The starting design was a 113-residue nanobody set against a largely helical surface of a GTP-binding protein from Robiginitomaculum sp.

Target sequence: MSHVQHELVQKFPEKKEQIHNLKMNDSHFARLFDEYHELNRRVHRIESRGTDRSDETMEDIKKQRIILLDELINILEK

Starting nanobody: DVQLVESGGGLVQPGGSLRLSCAASESLSNIPLMAWYRQGPGEQRELVAVISIGGRTKYADSVKGRFTISRDNAKNMVYLLMSNLRPEDTAVYYCNRGLRDPWGQGTQVTVSS

This is the structural model for those sequences.
Amino acid sequence: MSHVQHELVQKFPEKKEQIHNLKMNDSHFARLFDEYHELNRRVHRIESRGTDRSDETMEDIKKQRIILLDELINILEK
Amino acid sequence: DVQLVESGGGLVQPGGSLRLSCAASESLSNIPLMAWYRQGPGEQRELVAVISIGGRTKYADSVKGRFTISRDNAKNMVYLLMSNLRPEDTAVYYCNRGLRDPWGQGTQVTVSS
Repeated sequence: MSHVQHELVQKFPEKKEQIHNLKMNDSHFARLFDEYHELNRRVHRIESRGTDRSDETMEDIKKQRIILLDELINILEK
Repeated sequence: DVQLVESGGGLVQPGGSLRLSCAASESLSNIPLMAWYRQGPGEQRELVAVISIGGRTKYADSVKGRFTISRDNAKNMVYLLMSNLRPEDTAVYYCNRGLRDPWGQGTQVTVSS
């Protein structure tokens, strides 16, 4: 489904063990991961409702999601 | 819930500058995103700028090159430096952690000659 495609493990399947280890052992990574995942859930909830108000809100949430993804990628590439 | 208190608004002439401040009741080191929003009369609240805990930023197109968001995790503060202000920047400005209740009362910015 579309929200599964945005999950970090689905974007980087070769890093699955690294992602799981960081989520469990690095509180900074875990906070970024949890917020990124929450924003994905919010986007999918808005998309499933299809309301006009959601277009501006969804675009704002997507901007926030991109910035968190960049943070997560930066950690994973170290 | 994180309590957020906005300040630094006021009346300013076009072309002027203001720095808005946001004091957080919790440590910012635990908050992955902080953002500034604004709401003009009769308008919906819109994202102005966002900053991640790692310092990455994004801006609304309408404010790019004029506004700068920053955060000082040691002081539990988020700032919005606004320069080259225009009348259309007139709004109540809010600090928030990503469209989450509760919202603060905001700080009024009025740009008028």

All structures and outcomes here were computed, and none came from an assay. Numbering runs sequentially along each chain, not by an antibody scheme.

In CDR1, N30 and P32 lay against target R31, and L33 against target Q64 and L68. CDR2 gripped target E71 through hydrogen bonds from S52 and the G54 backbone and a salt bridge from R56. In CDR3, the G98 and L99 backbones hydrogen-bonded to target R42, while R100 paired with target E35. This design was the first running best.

## Mutant 1: G98→D

The G98→D variant was predicted to engage the target far less strongly than the running best did. Glycine had offered its backbone to target R42, but the mutant could not be placed reliably. Aspartate may have crowded this site or been repelled by nearby target E35.

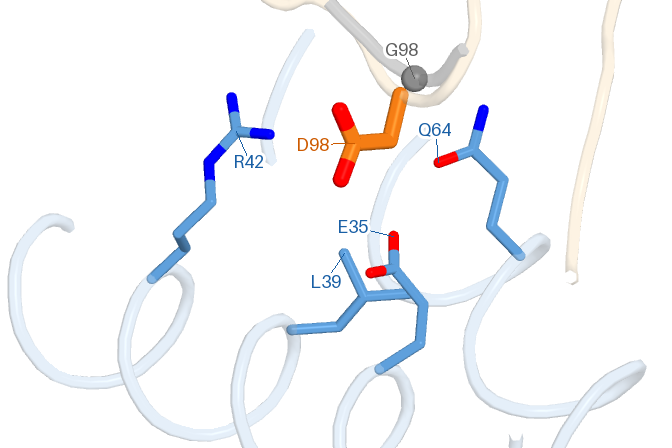
G98→D beside target E35, L39, R42 and Q64, with the old residue gray, the new one orange and the target's residues blue. Dashes in these pictures mark polar contacts in a single prediction; the text counts only contacts that most of the models share.

## Mutant 2: G54→N and R97→K

With G54→N and R97→K in place, the binder was expected to bind worse. Binder G54 had bonded to target E71, whereas R97 only grazed target E35. No dependable pose emerged, so neither mutation could be singled out.

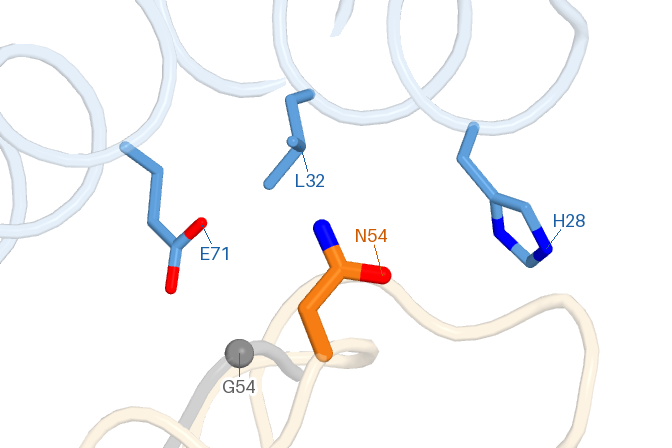
G54→N with target H28, L32 and E71.

## Mutant 3: N30→M and R56→F

Carrying N30→M and R56→F, the binder was modelled to bind about as before. Methionine stayed against target R31 without asparagine's hydrogen bond. Phenylalanine covered the same target residues as arginine but gave up the salt bridge to E71. Nonpolar packing may have offset these losses, or one mutation may have masked the other. The starting design was retained.

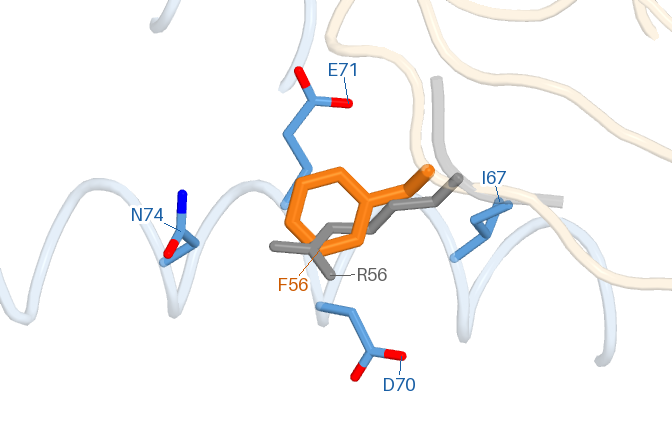
R56→F with target I67, D70, E71 and N74.

## Mutant 4: L99→R

Predicted affinity for L99→R was improved. Leucine had touched target I61 and bonded through its backbone to target R42. Arginine instead formed a salt bridge with target D60, suggesting that a long, positive side chain suited the acidic surface near CDR3. This mutant became the running best.

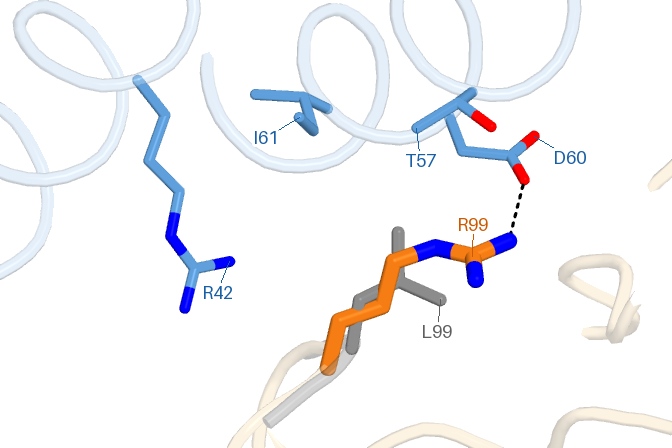
L99→R with target R42, T57, D60 and I61.

## Mutant 5: L33→F and K58→R

L33→F with K58→R was a predicted regression from the running best. Phenylalanine kept leucine's partners and added target E35, while arginine left target K63 and formed a salt bridge with target D70. These seemingly useful contacts did not explain the decline.

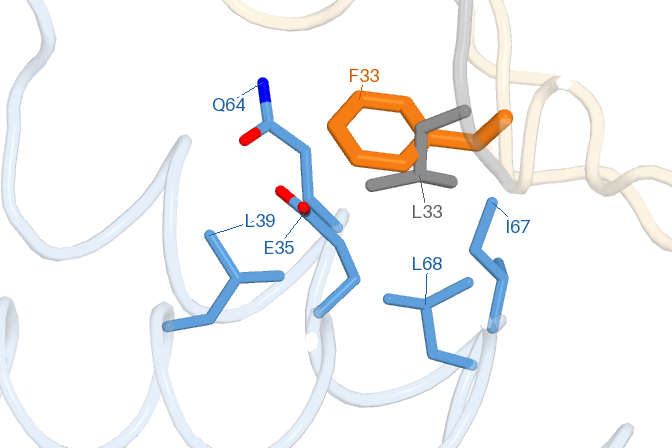
L33→F with target E35, L39, Q64, I67 and L68.

## Mutant 6: I53→D and K58→N

The variant with I53→D and K58→N was computed to engage the target far more strongly than the running best did. In CDR2, aspartate replaced packing against target H28 and L32 with a hydrogen bond to H28, despite lying near the like charge of target E71. Asparagine gave up contact with target I66 and I67 and hydrogen-bonded to the backbone of target K63, perhaps also relieving repulsion between two lysines.

Elsewhere, binder L33 reached target E35, binder Q44 met target D55, and the binder's Y59 backbone bonded to target K63. Neither mutation could be credited alone, and both joined L99→R in the running best.

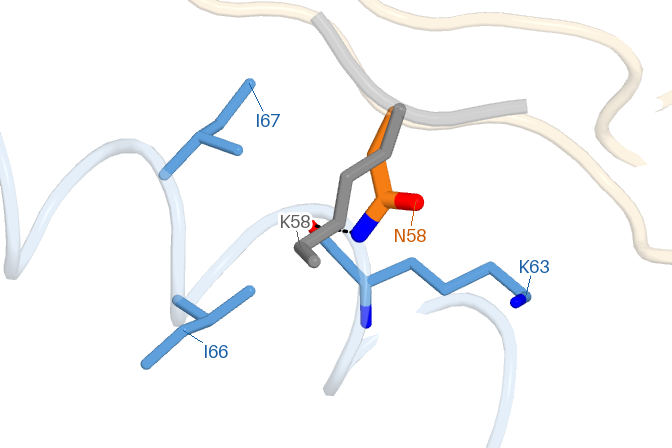
K58→N with target K63, I66 and I67.

## Mutant 7: R56→Y and G98→R

With R56→Y and G98→R in place, the binder was expected to bind far worse. The original residues had supplied a salt bridge to target E71 and a backbone bond to target R42. The mutant had no trustworthy pose, though a bulky cation beside target R42 was a plausible liability.

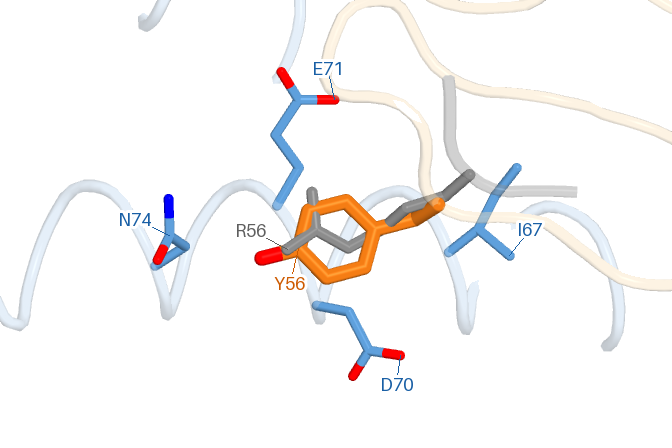
R56→Y with target I67, D70, E71 and N74.

## Mutant 8: D53→L and G98→N

Given D53→L and G98→N, the binder was predicted to bind less readily. Leucine touched target H28 but could not hydrogen-bond to it. Asparagine kept the backbone bond to target R42 and added hydrogen bonds to target E35 and R42. The lost bond at position 53, or strain from replacing glycine, may have outweighed those additions.

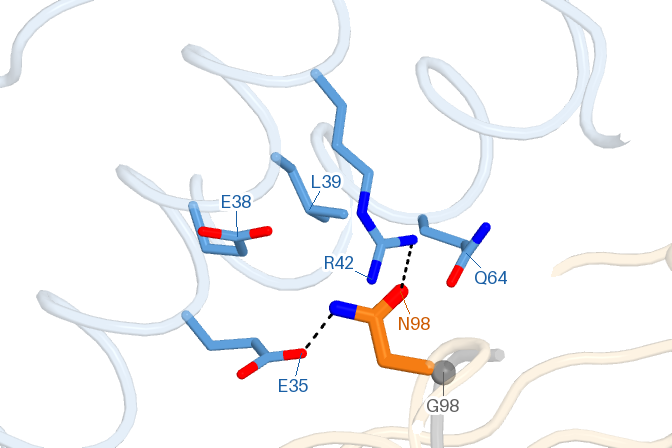
G98→N with target E35, E38, L39, R42 and Q64.

## Mutant 9: V50→I and N58→Q

Modelled affinity for V50→I with N58→Q was reduced. Each mutation added one carbon to a CDR2 side chain. Isoleucine kept valine's contacts with target Q64 and I67 and added K63, while glutamine lost the bond to the target K63 backbone and rested on I67. Framework contacts shifted too, suggesting that the extra bulk disturbed a close fit.

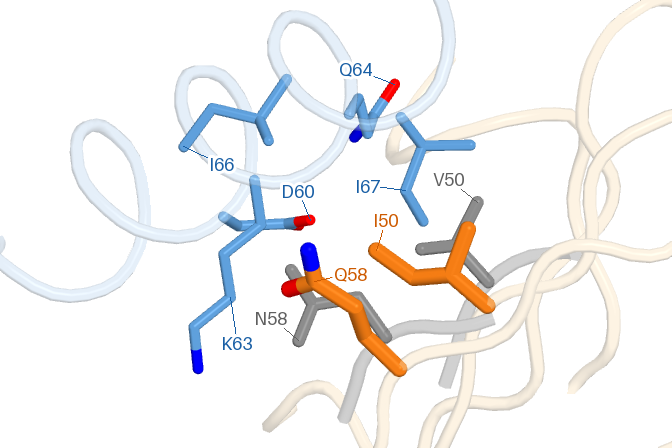
V50→I and N58→Q with target D60, K63, Q64, I66 and I67.

## Mutant 10: V50→Q

V50→Q was a large predicted regression from the running best. Glutamine retained contact with target Q64 and I67 and bonded to the target K63 backbone, but binder L33 came away from target E35 and I67. A longer, polar side chain probably disrupted this packing more than new polar contacts could repay.

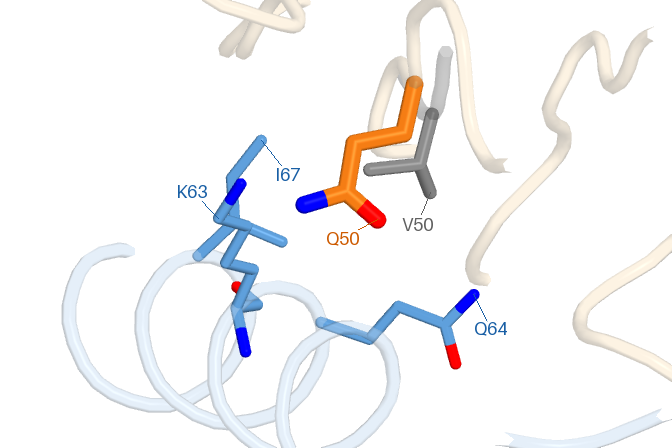
V50→Q with target K63, Q64 and I67.

## Mutant 11: S52→R and Y59→F

The variant with S52→R and Y59→F was predicted to engage the target far less strongly than the running best did. Serine had hydrogen-bonded to target E71, and tyrosine had bonded to target K63 through its backbone, which phenylalanine could also offer. Crowding by arginine thus seemed the likelier cause, but there was no reliable pose to confirm it.

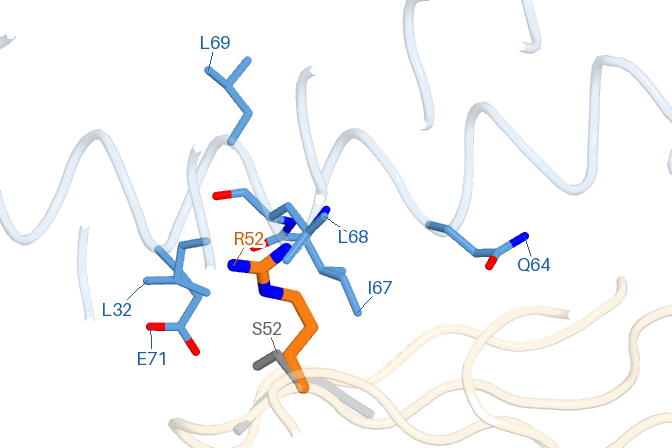
S52→R laid onto the earlier design's pose, with target L32, Q64, I67, L68, L69 and E71.

## Mutant 12: R56→I

With R56→I in place, the binder was expected to bind far worse. Isoleucine still lay against target I67, D70 and E71, but the salt bridge vanished, as did the bond from binder Y59 to target K63. A short, branched hydrocarbon apparently could not substitute for arginine's reach and charge.

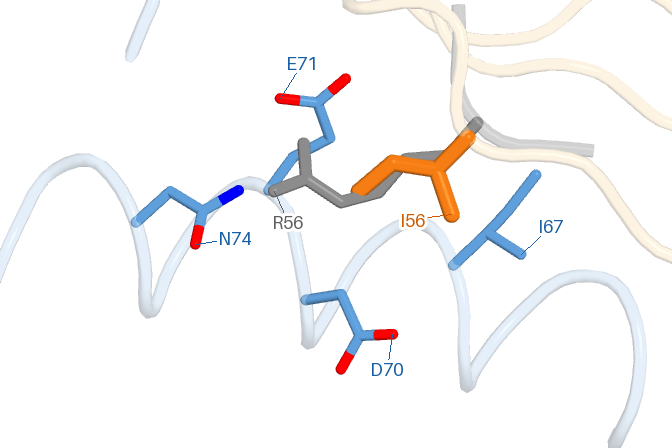
R56→I with target I67, D70, E71 and N74.

## Mutant 13: R56→Y

Bearing R56→Y alone, the binder was modelled to bind less readily. Tyrosine also preserved the packing and lost the salt bridge to target E71. Its broad ring may have compensated better than isoleucine, consistent with the neutral result when phenylalanine accompanied N30→M in the starting design. The steeper fall of mutant 7 suggested that G98→R had carried its own cost.

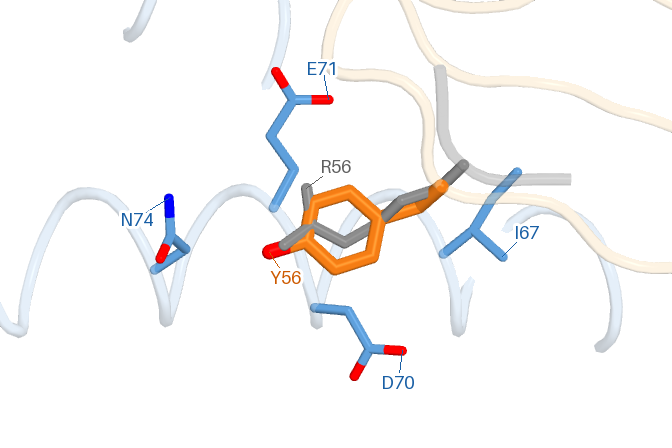
R56→Y with target I67, D70, E71 and N74.

## Mutant 14: L33→F and Y59→R

Computed affinity for L33→F with Y59→R was severely compromised. Phenylalanine kept target E35, Q64 and L68 but lost I67, while arginine preserved the backbone bond to target K63. Poor ring fit or positive charge near that lysine could have contributed, but the two were not separated.

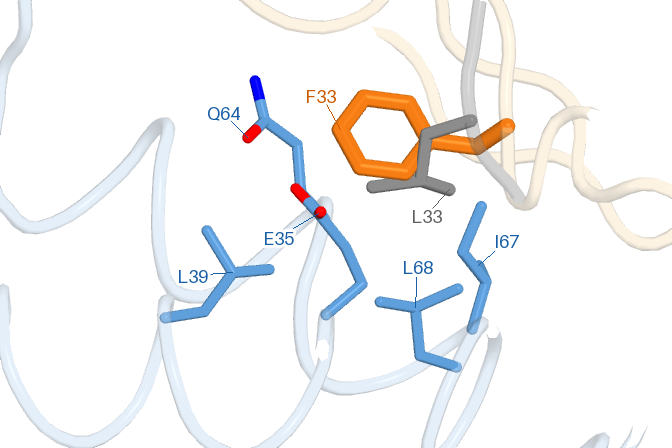
L33→F with target E35, L39, Q64, I67 and L68.

## Mutant 15: T57→E and R97→Y

T57→E with R97→Y was a predicted step back from the running best. Binder position 57 only brushed target I67 before and after, and position 97 lost its faint contact with target E35. Binder L33 also lost contact with E35, so the effect may have been indirect.

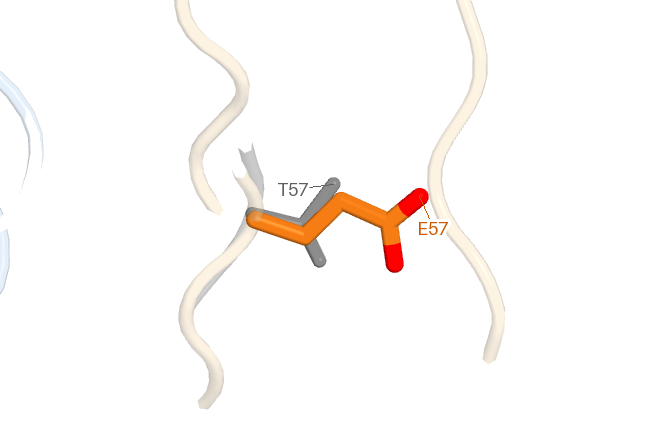
T57→E, with no target residue close enough to be drawn.

## Mutant 16: L33→H

The L33→H variant was predicted to engage the target far less strongly than the running best did. Leucine had nestled among target E35, Q64, I67 and L68. The mutant could not be positioned with confidence, but a rigid, polar ring was probably a poor match for this partly hydrophobic patch.

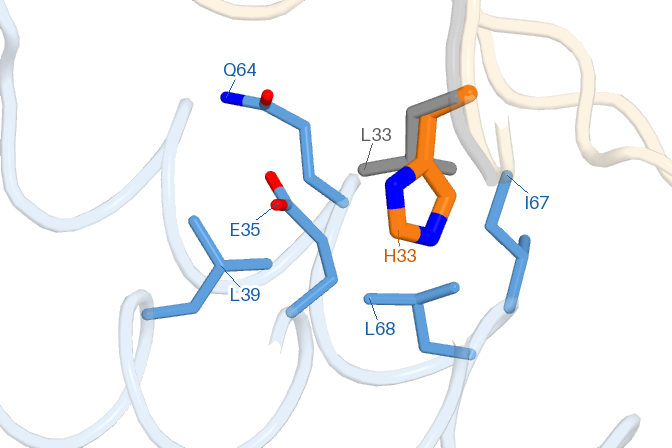
L33→H laid onto the earlier design's pose, with target E35, L39, Q64, I67 and L68.

## The final design

The overall best was mutant 6, carrying I53→D, K58→N and L99→R. It was predicted to bind far better than the starting design, with moderate confidence in its modelled interface.

Final nanobody: DVQLVESGGGLVQPGGSLRLSCAASESLSNIPLMAWYRQGPGEQRELVAVISDGGRTNYADSVKGRFTISRDNAKNMVYLLMSNLRPEDTAVYYCNRGRRDPWGQGTQVTVSS

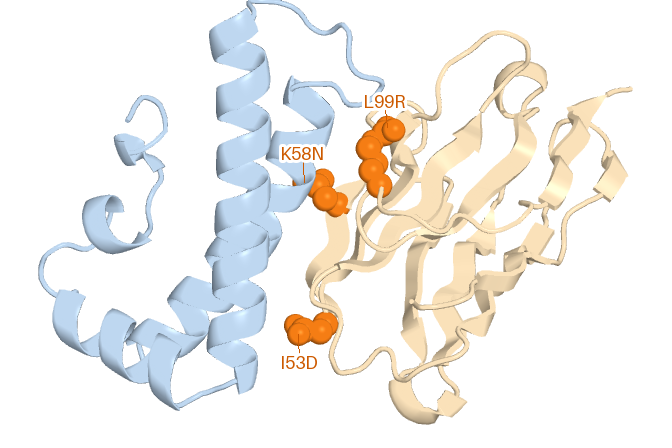
The final complex, with the target pale blue, the binder pale orange, and the I53→D, K58→N and L99→R side chains as orange spheres.

## What this target wants

The predictions favored compact aliphatic side chains, binder L33 and V50, against the target helix around Q64 and I67, surrounded by polar contacts. Binder S52, G54 and R56 held target E71. Binder D53 and N58, beneficial as a pair, offered short hydrogen-bonding side chains to target H28 and the target K63 backbone. In CDR3, G98 met target R42, R100 paired with target E35, and position 99 favored arginine, whose salt bridges in the final design were to target D55 and E56 rather than D60.

The predictions disfavored histidine at binder position 33, glutamine at 50, charged residues at 98, and isoleucine or tyrosine at 56. Larger side chains at 33, 52, 54 and 58 also fared poorly, though that evidence came from paired mutations. An added hydrogen bond or salt bridge did not by itself ensure better predicted binding, particularly when existing packing was disturbed.